# Shaping an antibody interface against a DUF2023 protein

The target, a DUF2023 domain-containing protein from Pyramidobacter: MEVFRHHIYEFKKGLRNLILHTAPLGDVPEIERTLQAQGIAYRLAYLKNGHVNVFFGSSDCIRVLEIIGKNNLCDFTKEEDFILGIMLGYGRLEECRRFISLSPRGAAESCAAD

The starting antibody Fv: VH: QVQLQESGPGLVKPSETLSLTCTVSGFSVSDYNLHWVRQAPGKGLEWLGVIPYAGITRYNTPFTSRLTISVDTSKNQFSLKLSSVTAADTAVYYCAREDYQAVAHWGQGTLVTVSS VL: EIVLTQSPDFQSVTPKEKVTITCRASQSVSYYLHWYQQKPDQSPKLLIKHAFTLVSGIPSRFSGSGSGTDFTLTINSLEAEDAATYYCQQTYEYPYTFGQGTKLEIK

This is the structural model for those sequences.
């Protein structure tokens, strides 16, 4: 929970526009309560290993995830995965190089519960 | 105080178009994924479709050629049109709002009977 | 399309007893499985979202468990007001689907 609260601080300071916070399922009630109380947009993507990926931040970034409309990050196309990396604030040149080489980001790692 | 209420004719003739409106209060139709669900008398729930606040409208497979869901942001309403109805379309129709990837708020439902 | 099969279709139960209702999905839906209660002539009411999360205002005697294909709704100490039909629903992929329902009656 301390890392989660630090991420909220970073978002409120404008340092990040979309945050991916991986948490155990037991943290979900407090995470949802906190995000709702602060009016922060979010989306949950459950993992098989008893964890959840919590995306939160700018409503426009969450809208992009809603447009993609996939609950399993392993199902993202390479274009969708590129968009996600840019929204998360990863290095633009690194994301371009990954896309050109057709290398998966840690996408296999984000859905390792396969 | 989130509220949804269905309205429209309770009786529709076969082969005609069933048309319903959901009027909402306590939220804007442009901010949420909005659903239609129906229940034939004595039967279970059947999901008809969704109009998302972002992305494209989705319909249940049997209805893709007959069903239209649309939104009117100026009236804070969304609607359902089901063409070429038969007696099999007799049901209670519910409008509903999705909260955080779960369909949480439901209207009271309106019975539509398809009969000559 | 993902088919949800509930068991049992019908159950008559004594107040204060524990009730278990199951929902089996034809393929994995992860945690995207929800439980609804519907009383006669009423709209469905969301009880549990995402397999295990109790909705605000729902009594704590209701709980949910499971993931993937096998899910359970539990009522730990049945109250008379719990007589209703219960439905599971998946939101893992379109089209969203419901189970066929489980009707609970009080003995």
């Amino acid at each position: 929970m301390e890392v989660f609260r630090h991420h909220i601080y970073e978002f409120k300071k404008g340092l990040r526009n979309l945050i991916l916070h991986t948490a155990p399922l037991g943290d979900v009630p407090e995470i949802e309560r906190t995000l709702q109380a602060q009016g922060i947009a979010y989306r949950l993507a459950y993992l098989k290993n008893g964890h959840v990926n919590v995306f939160f931040g700018s409503s426009d970034c969450i809208r992009v995830l809603e447009i993609i409309g996939k609950n399993n990050l392993c199902d993202f196309t390479k274009e969708e995965d590129f968009i996600l990396g840019i929204m998360l604030g990863y290095g633009r040149l690194e994301e371009c190089r990954r896309f050109i080489s057709l290398s998966p980001r840690g996408a296999a790692e984000s859905c390792a519960a396969d | 105080q989130v509220q949804l209420q269905e309205s429209g004719p309770g009786l529709v003739k076969p082969s005609e178009t069933l048309s319903l409106t959901c009027t909402v209060s306590g939220f804007s139709v442009s901010d949420y994924n909005l659903h239609w669900v129906r229940q034939a008398p004595g039967k279970g729930l059947e999901w008809l479709g969704v109009i998302p606040y972002a992305g494209i409208t989705r319909y249940n497979t049997p209805f893709t050629s007959r069903l239209t869901i649309s939104v009117d942001t100026s009236k804070n309403q969304f609607s359902l049109k089901l063409s070429s109805v038969t007696a099999a379309d007799t049901a209670v129709y519910y409008c509903a709002r999705e909260d955080y990837q779960a369909v949480a708020h439901w209207g009271q439902g309106t019975l539509v009977t398809v009969s000559s | 399309e993902i088919v949800l099969t509930q068991s049992p279709d019908f159950q008559s139960v004594t107040p204060k007893e524990k009730v278990t209702i199951t929902c089996r999905a034809s393929q994995s839906v992860s945690y995207y499985l929800h439980w609804y209660q519907q009383k006669p002539d009423q709209s469905p009411k969301l009880l549990i979202k995402h397999a295990f999360t109790l909705v605000s205002g729902i009594p704590s005697r209701f709980s949910g468990s499971g993931s993937g294909t096998d899910f359970t709704l539990t009522i730990n100490s049945l109250e008379a007001e719990d007589a209703a039909t219960y439905y599971c629903q998946q939101t893992y992929e379109y089209p969203y689907t419901f189970g066929q329902g489980t009707k609970l009656e009080i003995k």

The site centres on a target strand, Y42 to Y46. The light chain (LC) surrounds Y46 and reaches L25, E32 and the loop residue N71. The heavy chain (HC) meets Q36, Y42 and L44, along with a helix carrying R63, E66 and I67.

Antibody residues are marked HC or LC and numbered sequentially along each chain; unmarked residues are the target's. All structures and binding changes here are computed predictions, not measurements. Each candidate is built on the best design so far, the incumbent.

## The loop at N71

Candidate 1 changes Y to N at LC position 92, in CDR-L3. In silico, this should raise affinity greatly, and it becomes the incumbent. LC Y92 packs against N71 and makes a backbone hydrogen bond to it, while LC N92 keeps only the bond. The ring appears dispensable, although the contacts do not explain the gain.

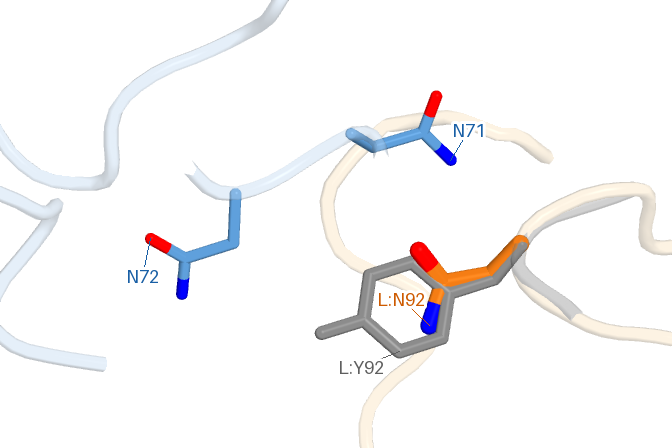
Y to N at LC position 92, with the old side chain gray, the new one orange and target residues N71 and N72 blue. The close-ups each come from a single predicted structure, whose polar contacts are dashed; some don't hold up in repeat predictions, and the text doesn't count them.

## The helix at E66 and the central strand

Candidate 2, N to D at HC position 33 in CDR-H1, produces much weaker predicted binding. HC N33 hydrogen-bonds to E66, whereas the variant cannot be placed reliably on the target. The likely cause is repulsion, since a neutral hydrogen-bond donor becomes a carboxylate facing another carboxylate.

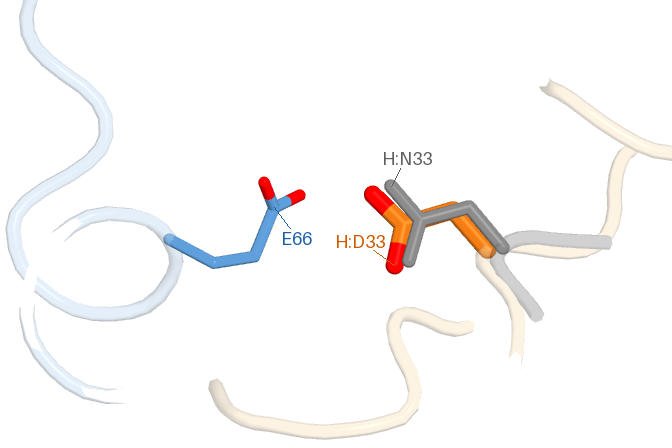
N to D at HC position 33 beside E66, laid onto the incumbent's pose.

Candidate 3, Y to I at LC position 31 in CDR-L1, is predicted to bind far worse. LC Y31 lies against L25 and Y46, and with isoleucine no dependable complex emerges. A branched aliphatic group is probably a poor substitute for a broad, flat ring.

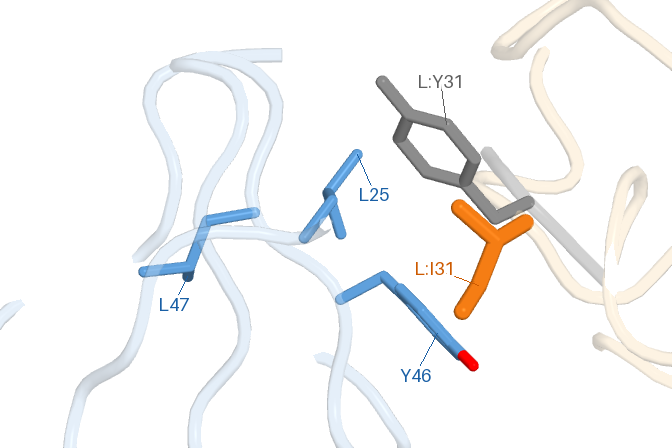
Y to I at LC position 31 near L25, Y46 and L47, laid onto the incumbent's pose.

Candidate 4 carries Q to Y at HC position 101, in CDR-H3; computed affinity falls far below the incumbent's. HC Q101 rests on R43 and L44 and hydrogen-bonds to the L44 backbone. The variant's placement is uncertain, perhaps because a rigid ring cannot reach that backbone as a flexible amide does.

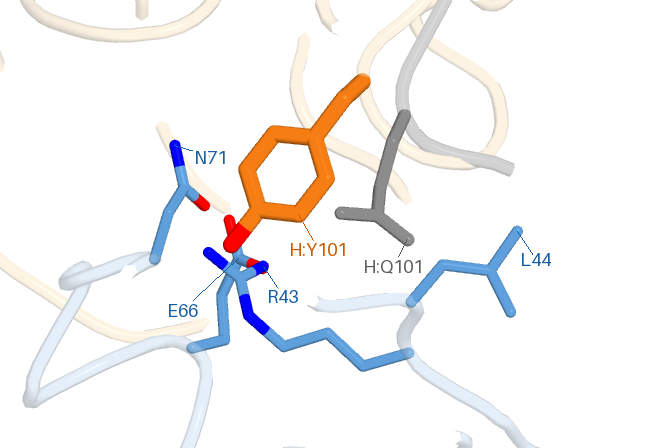
Q to Y at HC position 101 near R43 and L44, laid onto the incumbent's pose.

When candidate 5 introduces Y to F at HC position 53, in CDR-H2, predicted binding improves, and the edit is kept. The ring still packs against R63 and E66 without its hydroxyl. Nearby, HC D31 gains a salt bridge to R63, which may account for the benefit.

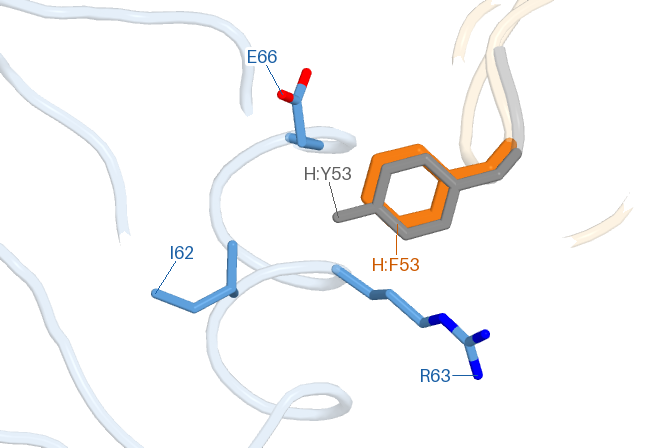
Y to F at HC position 53 beside I62, R63 and E66.

In candidate 6, modelled binding after Q to L at HC position 101 is sharply reduced. No clear binding arrangement remains. Leucine is close to glutamine in size but its side chain cannot hydrogen-bond, which suggests that the amide's link to the L44 backbone matters.

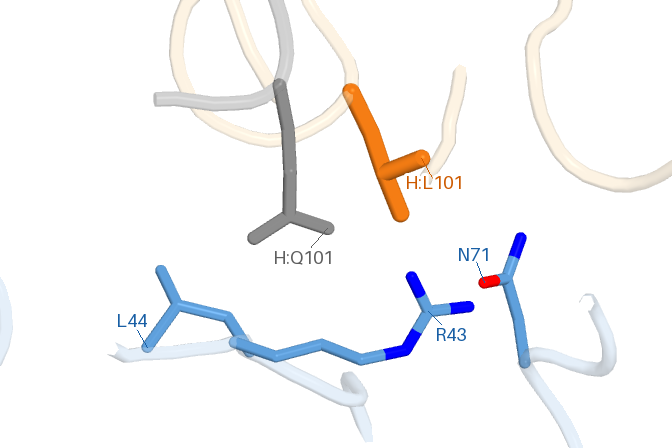
Q to L at HC position 101 near R43, L44 and N71.

Candidate 7, N to Q at HC position 33, should lower affinity in silico. Both amides only graze E66 in this background, and HC A54 loses its packing against R63. The longer side chain may disturb the neighbouring loop without earning a bond in return.

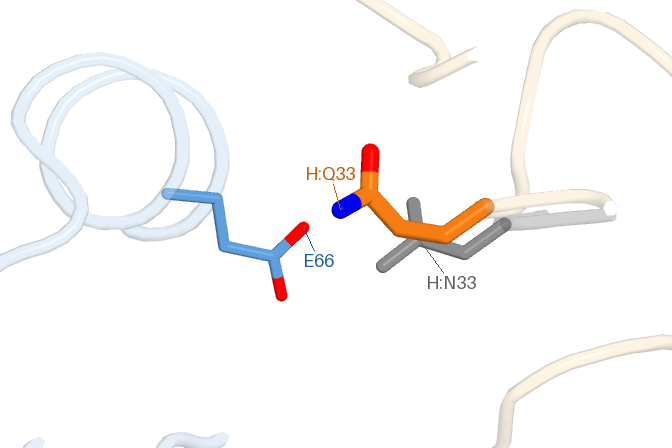
N to Q at HC position 33 beside E66.

## Around Y46 and across the site

Candidate 8, Y to R at LC position 31, produces much weaker predicted binding. The tyrosine's packing against L25 and Y46 gives way to an uncertain complex. A flexible, charged side chain seems to suit this hydrophobic patch no better than isoleucine does.

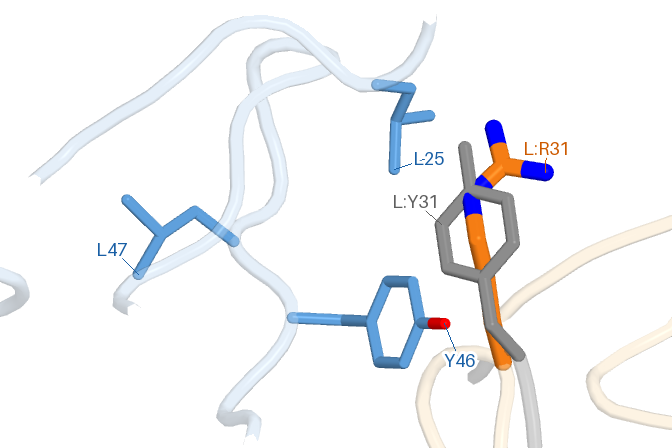
Y to R at LC position 31 near L25, Y46 and L47.

Candidate 9 combines Y to F at HC position 100 with three LC edits: S to A at 30, Y to N at 32 and K to Q at 49. It is predicted to bind far worse and has no reliable placement.

In the incumbent, HC Y100 packs against Q36 and Y42, LC S30 brushes Y46, and LC Y32 hydrogen-bonds to N71 and the Y46 backbone. The framework residue LC K49 forms a salt bridge with E32. Losing a ring and a charge is plausibly costly, but the effects cannot be separated.

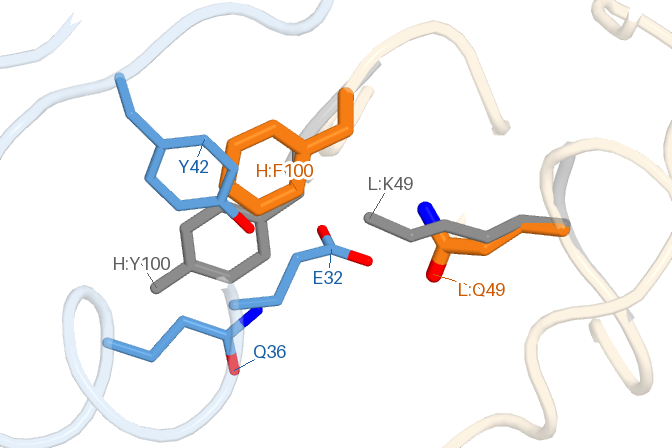
Y to F at HC position 100 and K to Q at LC position 49 near E32, Q36 and Y42, laid onto the incumbent's pose.

Candidate 10 carries S to G at HC position 30, G to L at HC 55, Y to H at LC 31 and F to V at LC 52; computed affinity drops steeply. LC H31 keeps Y46 but loses L25, and LC V52 loses both of these partners.

HC position 30 still only skims R63. HC L55 adds packing against I67, HC R58 gains a hydrogen bond to the I67 backbone, and LC N92 regains its backbone bond to N71, while HC A54 leaves R63 and I67. Thinner aromatic packing may outweigh the additions.

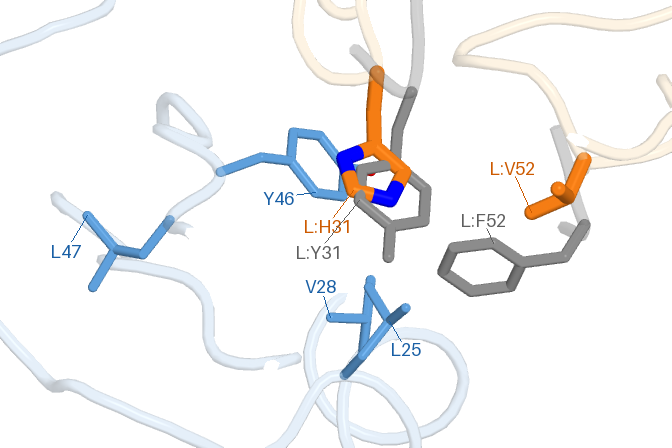
Y to H at LC position 31 and F to V at LC position 52 near L25, V28, Y46 and L47.

When candidate 11 introduces A to V at HC position 54, Y to I at LC 31, Y to G at LC 32 and H to L at LC 50, predicted binding declines severely. The complex is too uncertain to inspect. The LC edits remove three rings around Y46, two of which also hydrogen-bond to it, and LC I31 is damaging even alone. Any effect of enlarging HC A54 against R63 and I67 is hidden.

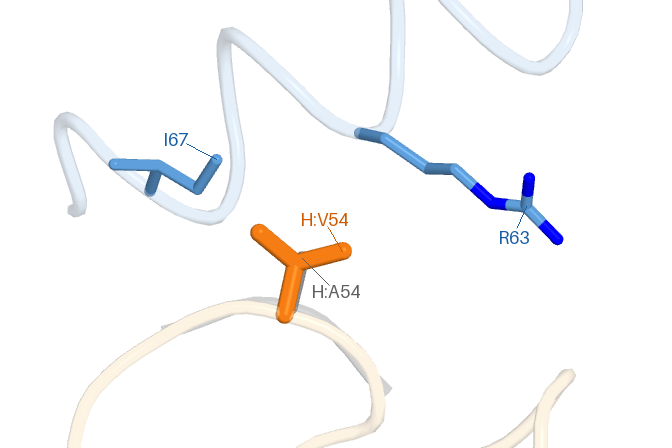
A to V at HC position 54 beside R63 and I67, laid onto the incumbent's pose.

Candidate 12 changes Y to G at HC position 100, Q to D at HC 101, Y to W at LC 31 and K to H at LC 49. Modelled binding afterwards is greatly reduced, with no trustworthy placement. The partners of Y42, L44, Y46 and E32 change together, so no single edit can be blamed.

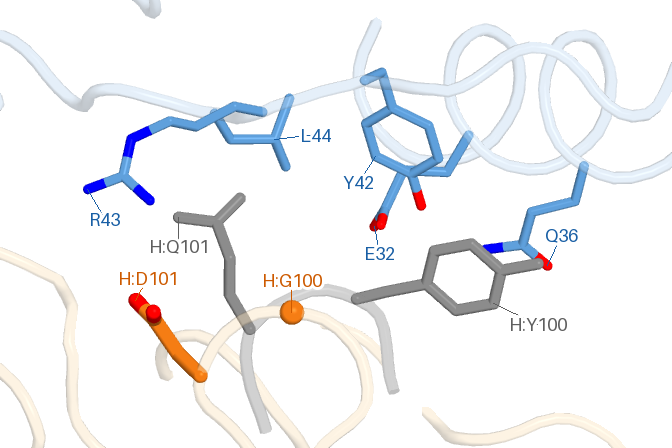
Q to D at HC position 101 and Y to G at HC position 100 near Q36, Y42, R43 and L44, laid onto the incumbent's pose.

## The heavy-chain loops at I67 and Y42

Candidate 13 pairs N to Q at HC position 33 with G to V at HC position 55. In silico, this should raise affinity, and both edits are kept. HC Q33 now hydrogen-bonds to E66, and HC V55 packs against I67, which glycine hardly reaches. HC F53 also meets I67, and HC R58 bonds to the I67 and I68 backbones, although HC A54 loses its packing.

Because HC Q33 alone is unfavourable in this same background, the valine makes the difference, possibly by reseating CDR-H2 on the helix. Whether it would help alone is untested.

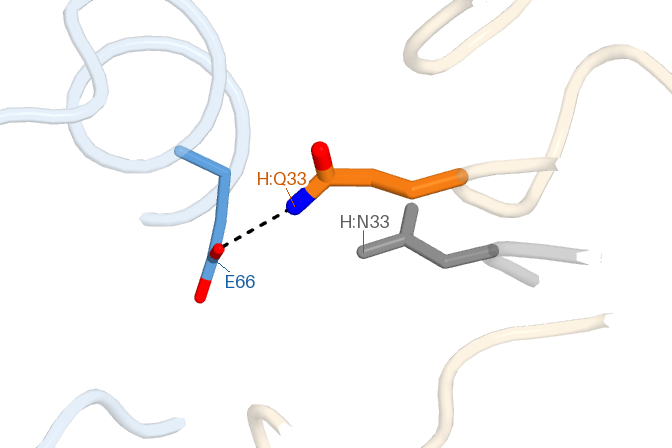
N to Q at HC position 33 beside E66.

Candidate 14 changes P to V at HC position 52, F back to Y at HC 53, V to M at LC 55 and T to M at LC 91. It produces tighter predicted binding and becomes the incumbent.

HC V52 turns a glancing contact with I67 into packing, while HC Y53 gives up I67 and adds a hydrogen bond to E66. LC M91 retains a backbone bond to N71, and LC position 55 has no consistent contact either way. The HC edits are the likelier contributors, though neither is isolated.

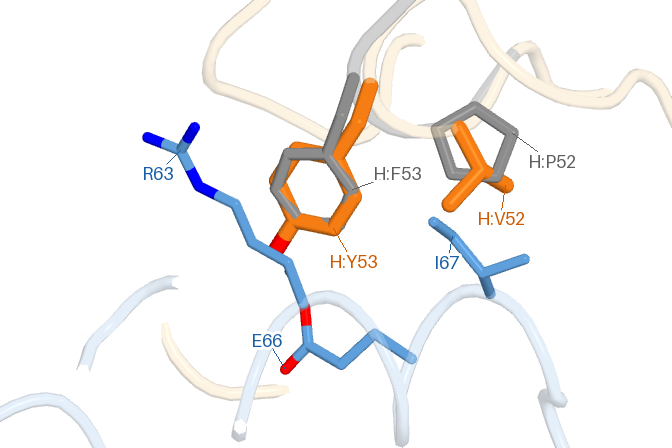
F to Y at HC position 53 and P to V at HC position 52 beside R63, E66 and I67.

Candidate 15, with Y to A at HC position 53 and Y to V at HC position 100, is predicted to bind about as well, so the incumbent stays. HC A53 touches R63 and I67 instead of R63 and E66, and HC V100 keeps Y42 while trading Q36 for L44.

Both hydrogen bonds to E66 and the one to I68 disappear. However, HC Q33 and HC V52 now pack against E66, and HC Q101 bonds to N71. The gains and losses appear to cancel.

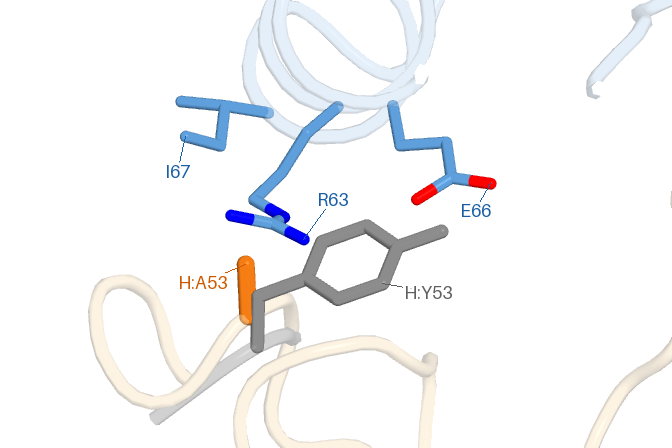
Y to A at HC position 53 beside R63, E66 and I67.

Candidate 16 carries Q to Y at HC position 101; computed affinity decreases relative to the incumbent. In this background, tyrosine packs against Y42, R43 and E66 and hydrogen-bonds to E66 and the Y42 backbone. It loses L44, however, and the new contacts apparently do not compensate.

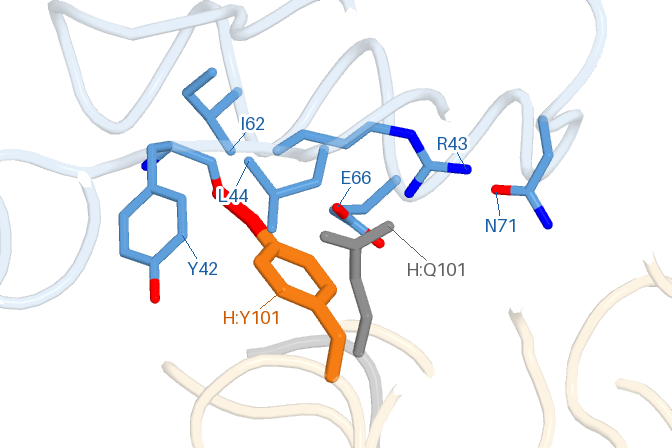
Q to Y at HC position 101 among Y42, R43, L44 and E66.

## The whole interface

Candidate 14 is the best design overall, with far better predicted binding than the start. It carries forward HC Q33, V52 and V55 and LC M55, M91 and N92.

Its sequence: VH: QVQLQESGPGLVKPSETLSLTCTVSGFSVSDYQLHWVRQAPGKGLEWLGVIVYAVITRYNTPFTSRLTISVDTSKNQFSLKLSSVTAADTAVYYCAREDYQAVAHWGQGTLVTVSS VL: EIVLTQSPDFQSVTPKEKVTITCRASQSVSYYLHWYQQKPDQSPKLLIKHAFTLMSGIPSRFSGSGSGTDFTLTINSLEAEDAATYYCQQMNEYPYTFGQGTKLEIK

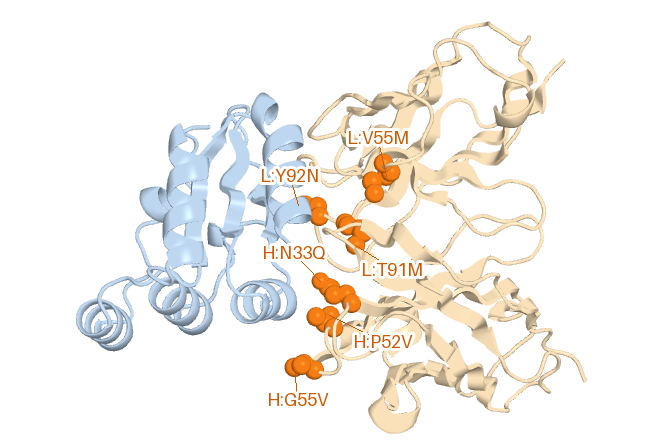
The final complex, with the target pale blue, the antibody pale orange and side chains that differ from the start as orange spheres.

Along the strand, the predictions favour glutamine at HC 101, bonded to the L44 backbone, and tyrosine at LC 31, against L25 and Y46. They also support keeping the rings of LC Y32, LC H50 and LC F52 around Y46 and the charge of LC K49 opposite E32, although these are varied only in combination.

On the helix, they favour valines at HC 52 and 55 against I67 and a neutral amide at HC 33 facing E66, with glutamine preferred only alongside HC V55. HC D31 and HC R58 add polar contacts. At N71, asparagine is preferred to tyrosine at LC 92, while HC 53 and 100 tolerate small hydrophobic residues as a pair.

The predictions argue against an acid facing E66, an aliphatic or charged residue at LC 31, and any trade of the HC Q101 amide for hydrophobic bulk.